The target is a DUF3224 domain-containing protein.

Target sequence: MSNTATASFTLDSWDEDEWQESPDGMKFSRASVTKTFSGELEGTSRAQFLFAYGQGGAGYVGHERLDVAVNGNKGTFVLQHQAVGLISDEGGAEWHIVPGTGTDDLAGIQGTATMRKLPEGGHTFTLTYEILDEIA

Starting binder: SKEENLKRFIASIQIPKKALGVPLDFELEDNEDDDTFTLTFSLDGKSREIIVPNDFDEALSKFQKALKEVVEELKKSR

Backbone model:
Amino acid sequence: MSNTATASFTLDSWDEDEWQESPDGMKFSRASVTKTFSGELEGTSRAQFLFAYGQGGAGYVGHERLDVAVNGNKGTFVLQHQAVGLISDEGGAEWHIVPGTGTDDLAGIQGTATMRKLPEGGHTFTLTYEILDEIA
Amino acid sequence: SKEENLKRFIASIQIPKKALGVPLDFELEDNEDDDTFTLTFSLDGKSREIIVPNDFDEALSKFQKALKEVVEELKKSR
């Protein structure tokens, strides 16, 4: 049976630097990002993202390490991020907990995360998860 | 062309928008009097307006800098 935790977050920093350029105008960057979460999941995170900006499309990957309490269970875990897009692609991304990265009360955490727009505006971060013993 | 660069810029900022996870609203206006666009964006209620050139590398760099500044300003105001 899966559990949920909902939260909002704010960005504390966004540091994006270009690390490589192509003669053909493609662009590559890295971003260091920090966040603060409030709600049923509360704490902070640090993330590293890699961006590739092509002709008419782009994509990113990243890892975000959360140091949080999830419904009162304290620990850390890693979310894996990914998305690709074309000029007209408005699809979202689903974020995945990297198995084996949970610590302390979150040891054995598995699941996914999503962002959802609220009808009244704003967003809700939702973690859908289980805390299992089978990681070991 | 100006139209192709606009399309490329719009497509490119969709990815940082997804990585941000918080709402980023933006609008681009073609400044027909010169070779620029006006980008207006808002993040958590803080708006920023910048003039970006019809050059993808410069436009993206200006957006990245503006985004960093807005995030820093939002943090300082909390």
């Amino acid at each position: 049976m899966s559990n949920t935790a909902t939260a909002s977050f704010t960005l504390d920093s966004w540091d994006e630097d270009e690390w490589q350029e192509s003669p053909d105008g493609m662009k590559f960057s890295r971003a260091s990002v920090t966040k603060t979460f409030s709600g049923e999941l509360e704490g902070t995170s640090r993330a590293q993202f890699l961006f590739a900006y092509g002709q008419g499309g782009a994509g990113y990957v990243g890892h975000e390490r959360l140091d949080v309490a999830v419904n009162g269970n304290k620990g850390t875990f890693v979310l894996q991020h990914q998305a690709v897009g074309l000029i007209s692609d408005e699809g979202g991304a689903e974020w995945h907990i990297v198995p084996g990265t949970g610590t302390d009360d979150l040891a054995g955490i598995q699941g996914t995360a999503t962002m959802r727009k609220l009808p009244e505006g704003g967003h809700t971060f939702t973690l859908t998860y289980e805390i299992l013993d089978e990681i070991a | 062309s100006k139209e192709e660069n606009l399309k490329r810029f719009i497509a490119s900022i969709q990815i940082p928008k997804k990585a941000l996870g918080v709402p980023l609203d933006f609008e681009l206006e073609d400044n027909e009097d010169d070779d620029t666009f006006t980008l207006t964006f808002s993040l958590d209620g803080k708006s920023r307006e910048i003039i970006v050139p019809n050059d993808f590398d410069e436009a993206l760099s200006k957006f990245q800098k503006a985004l960093k500044e807005v995030v820093e300003e939002l943090k300082k105001s909390r």

Every structure and outcome here reflects how a prediction model saw the interface, and none was measured in a lab.

## Design 1: V22L and D44E

With the loop swaps V22L and D44E, the binder was predicted to bind more tightly than the starting design, and it became the incumbent. Val22 had touched only the target's Phe9, whereas the longer Leu22 also reached Leu11 and His123. Glu44, like the aspartate before it, only grazed the target, and the binder's Lys75 gained a salt bridge to target Asp12. Fuller hydrophobic contact at position 22 is a plausible cause, though this pair alone could not establish it.

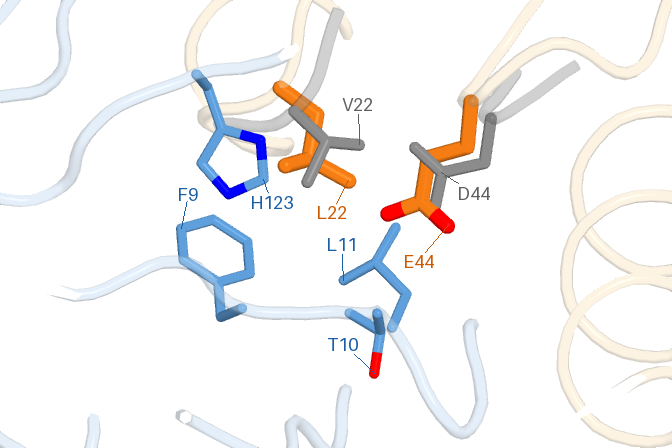
V22L and D44E, with old side chains in gray, new ones in orange, and target Phe9, Thr10, Leu11 and His123 in blue. Here and below, any dashes link polar atoms that lie close in one sampled model; a bond that most other predictions lack is treated as absent in the text.

## Design 2: P16S and V71M

Combining P16S and V71M gave a design predicted to bind far more weakly than the incumbent. In the binder's first helix, Pro16 had rested against target Phe51 and Tyr53, while Ser16 met Trp14 instead. In the second helix, Val71 had contacted target Leu11, Ser13 and Trp14, of which Met71 kept only Leu11. Both swaps gave up nonpolar contact with aromatic rings, so either could have been responsible.

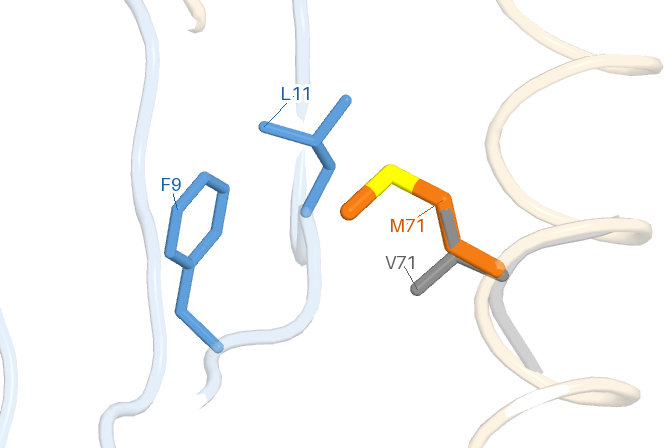
V71M near target Phe9 and Leu11, with the old binder laid onto the new pose.

## Design 3: I15E and K68N

The design carrying I15E and K68N was predicted to bind far more weakly. Ile15, in the first helix, had nestled among target Phe51, Ala58, Gly59, Tyr60 and Val84. Glu15 merely brushed target Gly85 and Leu86, and the binder shifted, probably because burying a charge in that nonpolar patch is costly. In the second helix, Asn68 traded lysine's salt bridge with target Asp15 for a hydrogen bond to the backbone of Trp14, which may also have mattered.

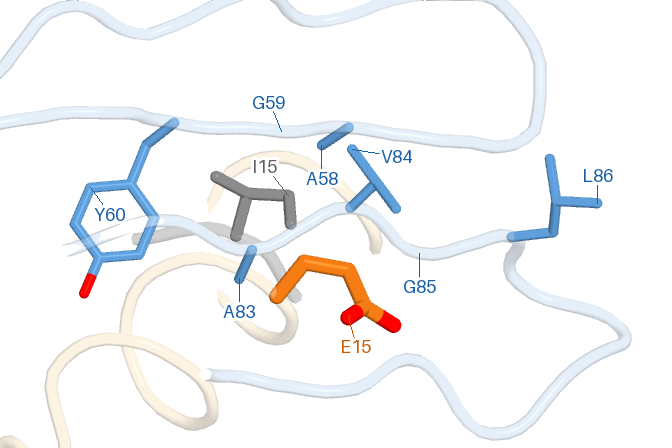
I15E with target Ala58, Gly59, Tyr60 and Ala83 through Leu86.

## Design 4: I15E and Q64G

When I15E was paired with Q64G, the binder was predicted to bind more weakly. Glu15 again left the hydrophobic patch, settling against target Gly85 as the binder moved. Gly64, in the second helix, lost glutamine's hydrogen bond to target Glu16. The repeated displacement pointed toward Glu15, although that swap was not made alone.

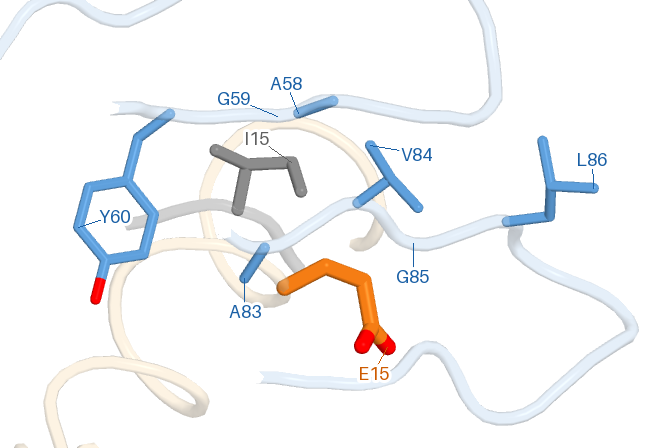
I15E beside target Ala58, Tyr60, Val84 and Gly85.

## Design 5: I51T

The single swap I51T left predicted binding about the same, and the incumbent stayed. Position 51 lies in the binder's third strand, where neither side chain made lasting contact with the target.

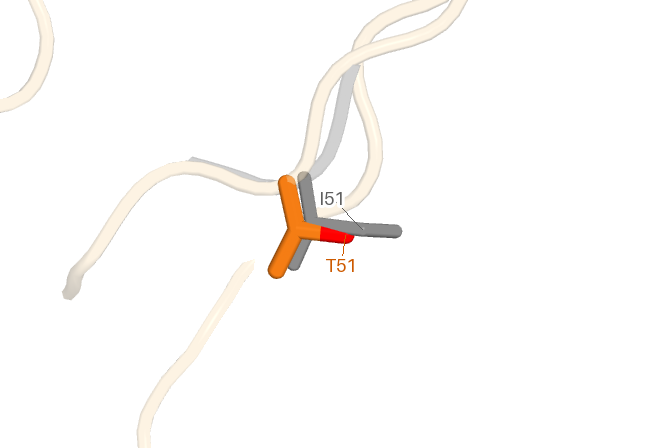
I51T, with no target residue near enough to be drawn.

## Design 6: S12A and E44D

With S12A and E44D, the binder was predicted to bind about as tightly as the incumbent, and neither swap was kept. Ala12, in the first helix, lay against target Tyr53 just as serine had. Restoring Asp44 left only a faint contact with target Thr10. That this reversal had no evident cost suggests Leu22 supplied the gain in Design 1.

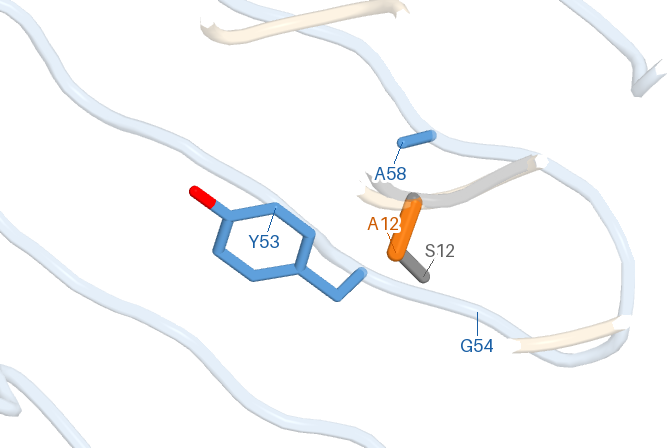
S12A near target Tyr53, Gly54 and Ala58.

## Design 7: Q64N

The Q64N design was predicted to bind more weakly. Asparagine carries the same amide as glutamine on a side chain one carbon shorter, and it kept the hydrogen bond to target Glu16. The binder's Pro16 and Val71 even gained contacts with target Trp14 and Asp12, respectively. The contacts do not explain this loss.

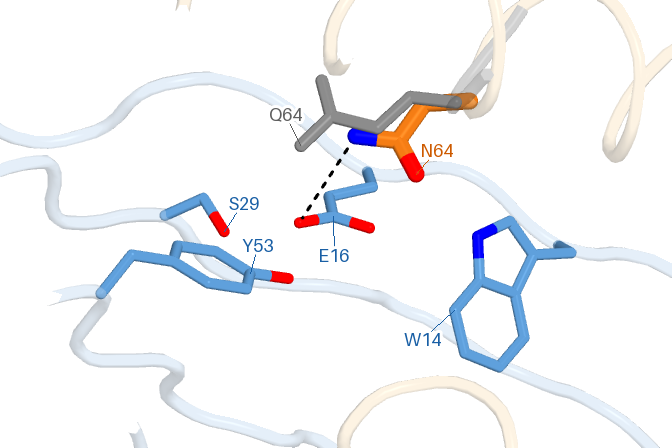
Q64N among target Trp14, Glu16, Ser29 and Tyr53.

## Design 8: K7T and E44R

Together, K7T and E44R yielded a binder predicted to bind more weakly. Thr7, in the first helix, engaged target Ile87 more fully than lysine had, and Arg44 replaced glutamate's glancing contacts with a hydrogen bond to the backbone of target Phe9. Meanwhile, the binder's Lys75 lost its salt bridge to target Asp12. The cause remained unclear, but new contacts at the swapped positions evidently did not guarantee a better interface.

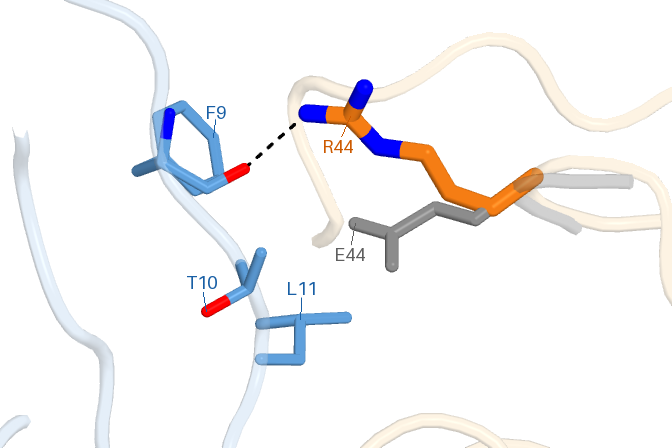
E44R alongside target Phe9, Thr10 and Leu11.

## Design 9: R8Y and G21M

After the swaps R8Y and G21M, the binder was predicted to bind far more weakly. Arg8, in the first helix, had hydrogen-bonded to the backbone of target Gly25 and Gly54, while the loop residue Gly21 had skimmed target Phe9, Trp95 and Met115. The new binder could not be placed reliably, so its contacts are unknown. Tyrosine may have failed to replace arginine's hydrogen bonds, or methionine may have crowded a loop suited to glycine.

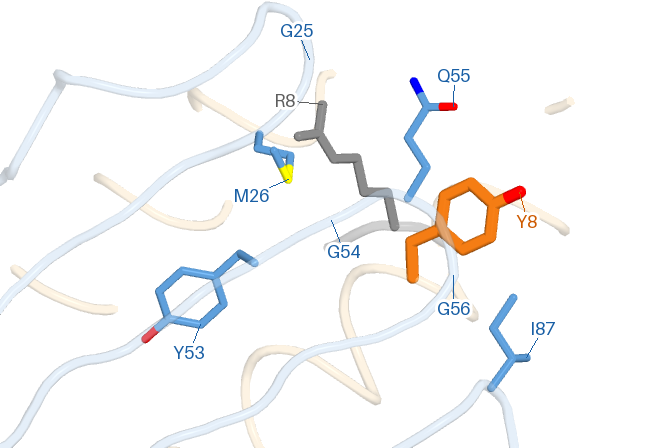
R8Y with target Gly25, Met26, Tyr53 through Gly56, and Ile87.

## Design 10: S12L and L20V

The first-helix swaps S12L and L20V made little difference to predicted binding and were not carried forward. Leu12 lay against target Gly57 and Ala58, whereas serine had met Tyr53. The shorter Val20 retained target Trp14 but no longer reached Leu11. Either both positions tolerated a change in size, or their effects cancelled.

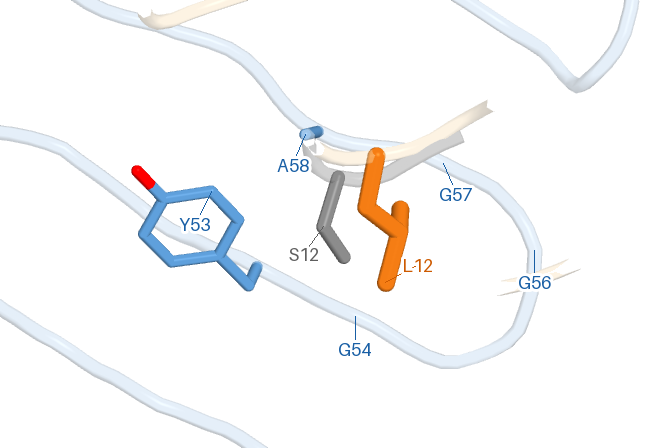
S12L near target Tyr53, Gly54, Gly56, Gly57 and Ala58.

## Design 11: L22P and R78E

A binder bearing L22P and R78E was predicted to bind far more weakly. Pro22 kept target His123 but exchanged Phe9 and Leu11 for Met115 and Lys117. At the binder's tail, Arg78 had touched target Thr10, hydrogen-bonded to the backbone of Leu11 and formed a salt bridge with Asp12. Glu78 did none of this, perhaps because the aspartate repelled it. Both swaps withdrew contacts from the same target strand, and their effects could not be separated.

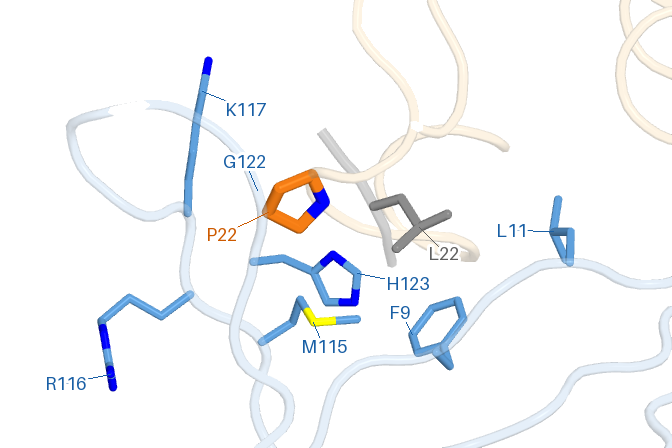
L22P with target Phe9, Leu11, Met115, Lys117 and His123.

## Design 12: Q64L and K75E

With Q64L and K75E in the second helix, the design was predicted to bind far more weakly. Leu64 could not make glutamine's hydrogen bond to target Glu16, and Glu75 stayed against target Asp12 without lysine's salt bridge. The binder's Asp57 also came close to target Glu21. Repulsion along this acidic stretch of the target is a reasonable inference, though the leucine may have contributed.

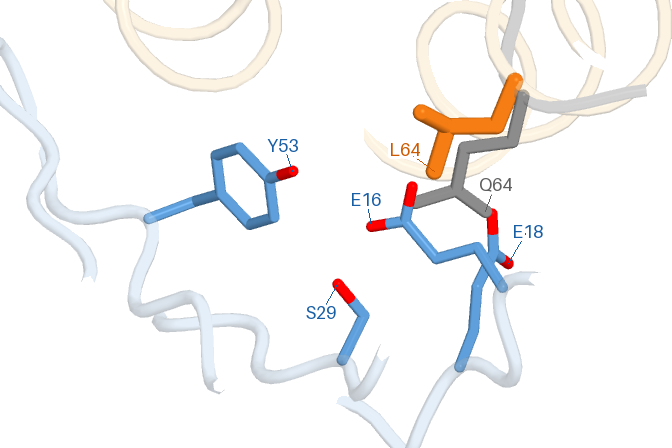
Q64L near target Glu16, Glu18, Ser29 and Tyr53.

## Design 13: S12A

On its own, S12A left predicted binding essentially unchanged, so the incumbent kept serine. Alanine preserved the contact with target Tyr53, implying that the serine hydroxyl added little. This also made it unlikely that S12A had masked an effect of E44D in Design 6.

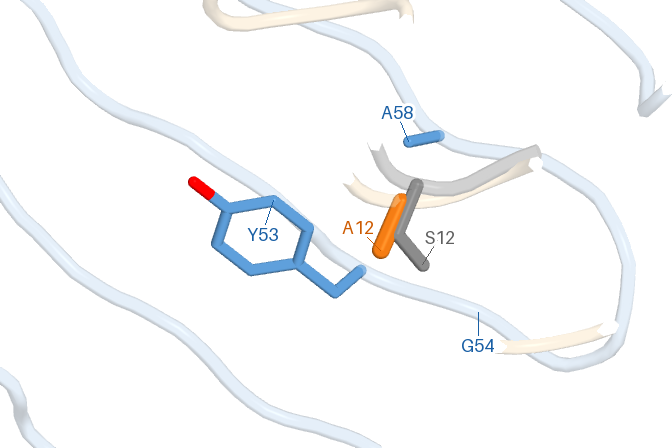
S12A beside target Tyr53, Gly54 and Ala58.

## Design 14: K7R and L20A

The K7R and L20A design was predicted to bind about as well as the incumbent, which remained in place. Arg7 lost lysine's slight contact with target Ile87. Leu20 had touched target Leu11 and Trp14, but Ala20 met Phe49, Phe51 and Tyr60, while the binder's Leu22 exchanged target Phe9 for Trp14. This rearrangement of hydrophobic contacts may have compensated for the smaller side chain.

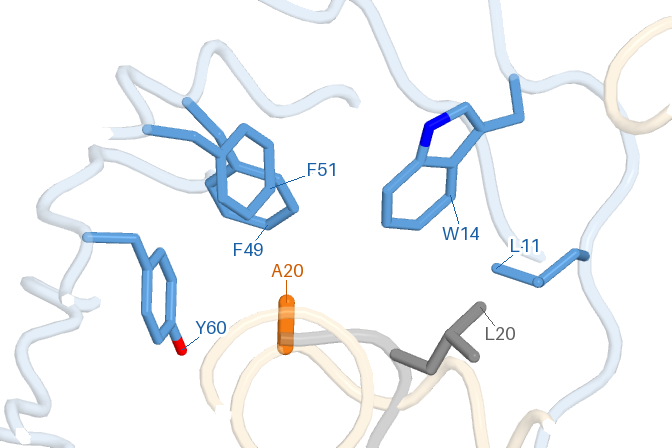
L20A among target Leu11, Trp14, Phe49, Phe51 and Tyr60.

## Design 15: Q64G

Made alone, Q64G had no clear effect on predicted binding and was not adopted. Gly64 scarcely reached target Glu16, so glutamine's hydrogen bond appeared dispensable. That strengthened the case against Glu15 in Design 4 and suggested that losing this bond could not by itself explain Design 12. Why asparagine fared worse than glycine remained unexplained.

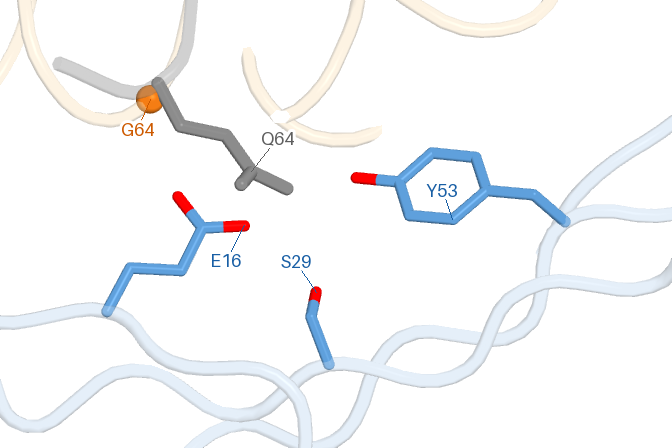
Q64G with target Glu16, Ser29 and Tyr53.

## Design 16: P16I

With P16I, the binder was predicted to bind far more tightly, and it became the incumbent. Ile16 kept proline's contacts with target Phe51 and Tyr53 and added Trp14. Nearby, the binder's Ala11 reached target Gly57, and its Gln14 hydrogen-bonded to the backbone of target Ile87 and touched Ser88. The binder's Lys18 lost a hydrogen bond to target Gly91, and its Leu20 let go of target Leu11.

Isoleucine probably filled the space between the aromatic rings better, and it restored a backbone NH, which proline lacks and helices normally use. Serine had also restored that NH in Design 2, so hydrophobic bulk seems important, although V71M clouds the comparison.

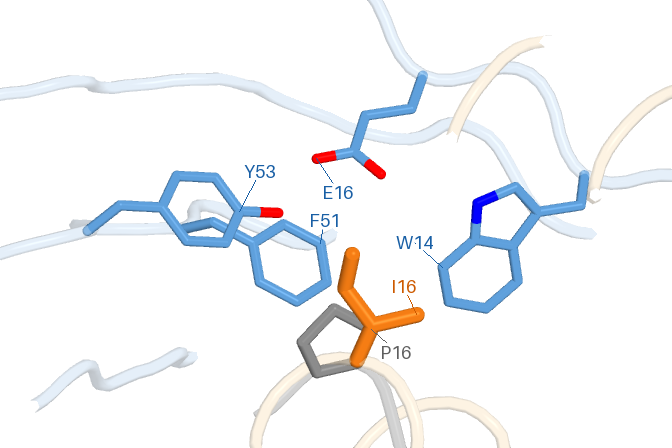
P16I among target Trp14, Glu16, Phe51 and Tyr53.

## Design 17: K75A

The K75A design was predicted to bind about as tightly as the new incumbent and was set aside. Ala75 still touched target Asp12, but the salt bridges to it from binder positions 75 and 78 disappeared. Such pairs often contribute little when water competes for the charges. In hindsight, adding a negative charge in Design 12 may have mattered more than removing a positive one.

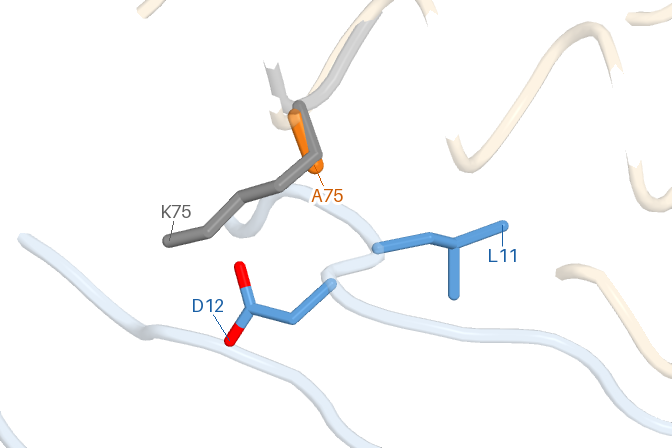
K75A next to target Leu11 and Asp12.

## Design 18: D25P

Predicted binding was about the same after D25P, and the swap was not retained. Neither residue at this position in the binder's first strand held a consistent contact with the target. A new contact between binder Asp57 and target Lys27 brought no evident benefit.

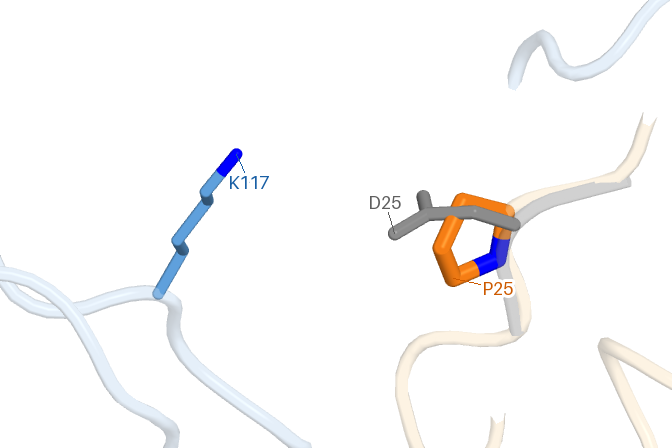
D25P near target Lys117.

## What this target wants from a binder

The best binder was Design 16, which carried V22L, D44E and P16I and was predicted to bind far more tightly than the start, with a confidently modelled interface.

Final binder: SKEENLKRFIASIQIIKKALGLPLDFELEDNEDDDTFTLTFSLEGKSREIIVPNDFDEALSKFQKALKEVVEELKKSR

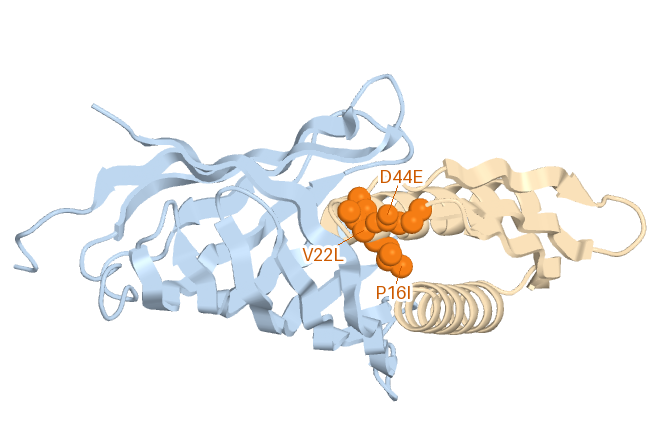
The final complex, with the target in pale blue, the binder in pale orange, and side chains that differ from the start as orange spheres.

The predictions favor a first helix that presents hydrophobic side chains to the target's strands. Binder Ile15 sits in the patch around target Phe51, Tyr60 and Val84, and Ile16, the clearest single gain, spans target Trp14, Phe51 and Tyr53. In the following loop, leucine appears to suit position 22, where it reaches target Phe9, Leu11 and His123.

Around this core, the predictions favor keeping binder Arg8 for its hydrogen bonds to the target backbone, Val71 against target Trp14, and Lys68 and Arg78 facing target Asp15 and Asp12, though this evidence came from paired swaps. Binder positions 12, 20, 25 and 51 tolerated the swaps tried, position 64 accepted glycine, and position 75 accepted alanine.

The predictions disfavor asparagine at binder position 64 and proline at 16. With less certainty, they also argue against a charge at position 15, proline at 22, and acidic side chains at 75 or 78, opposite the target's Asp12.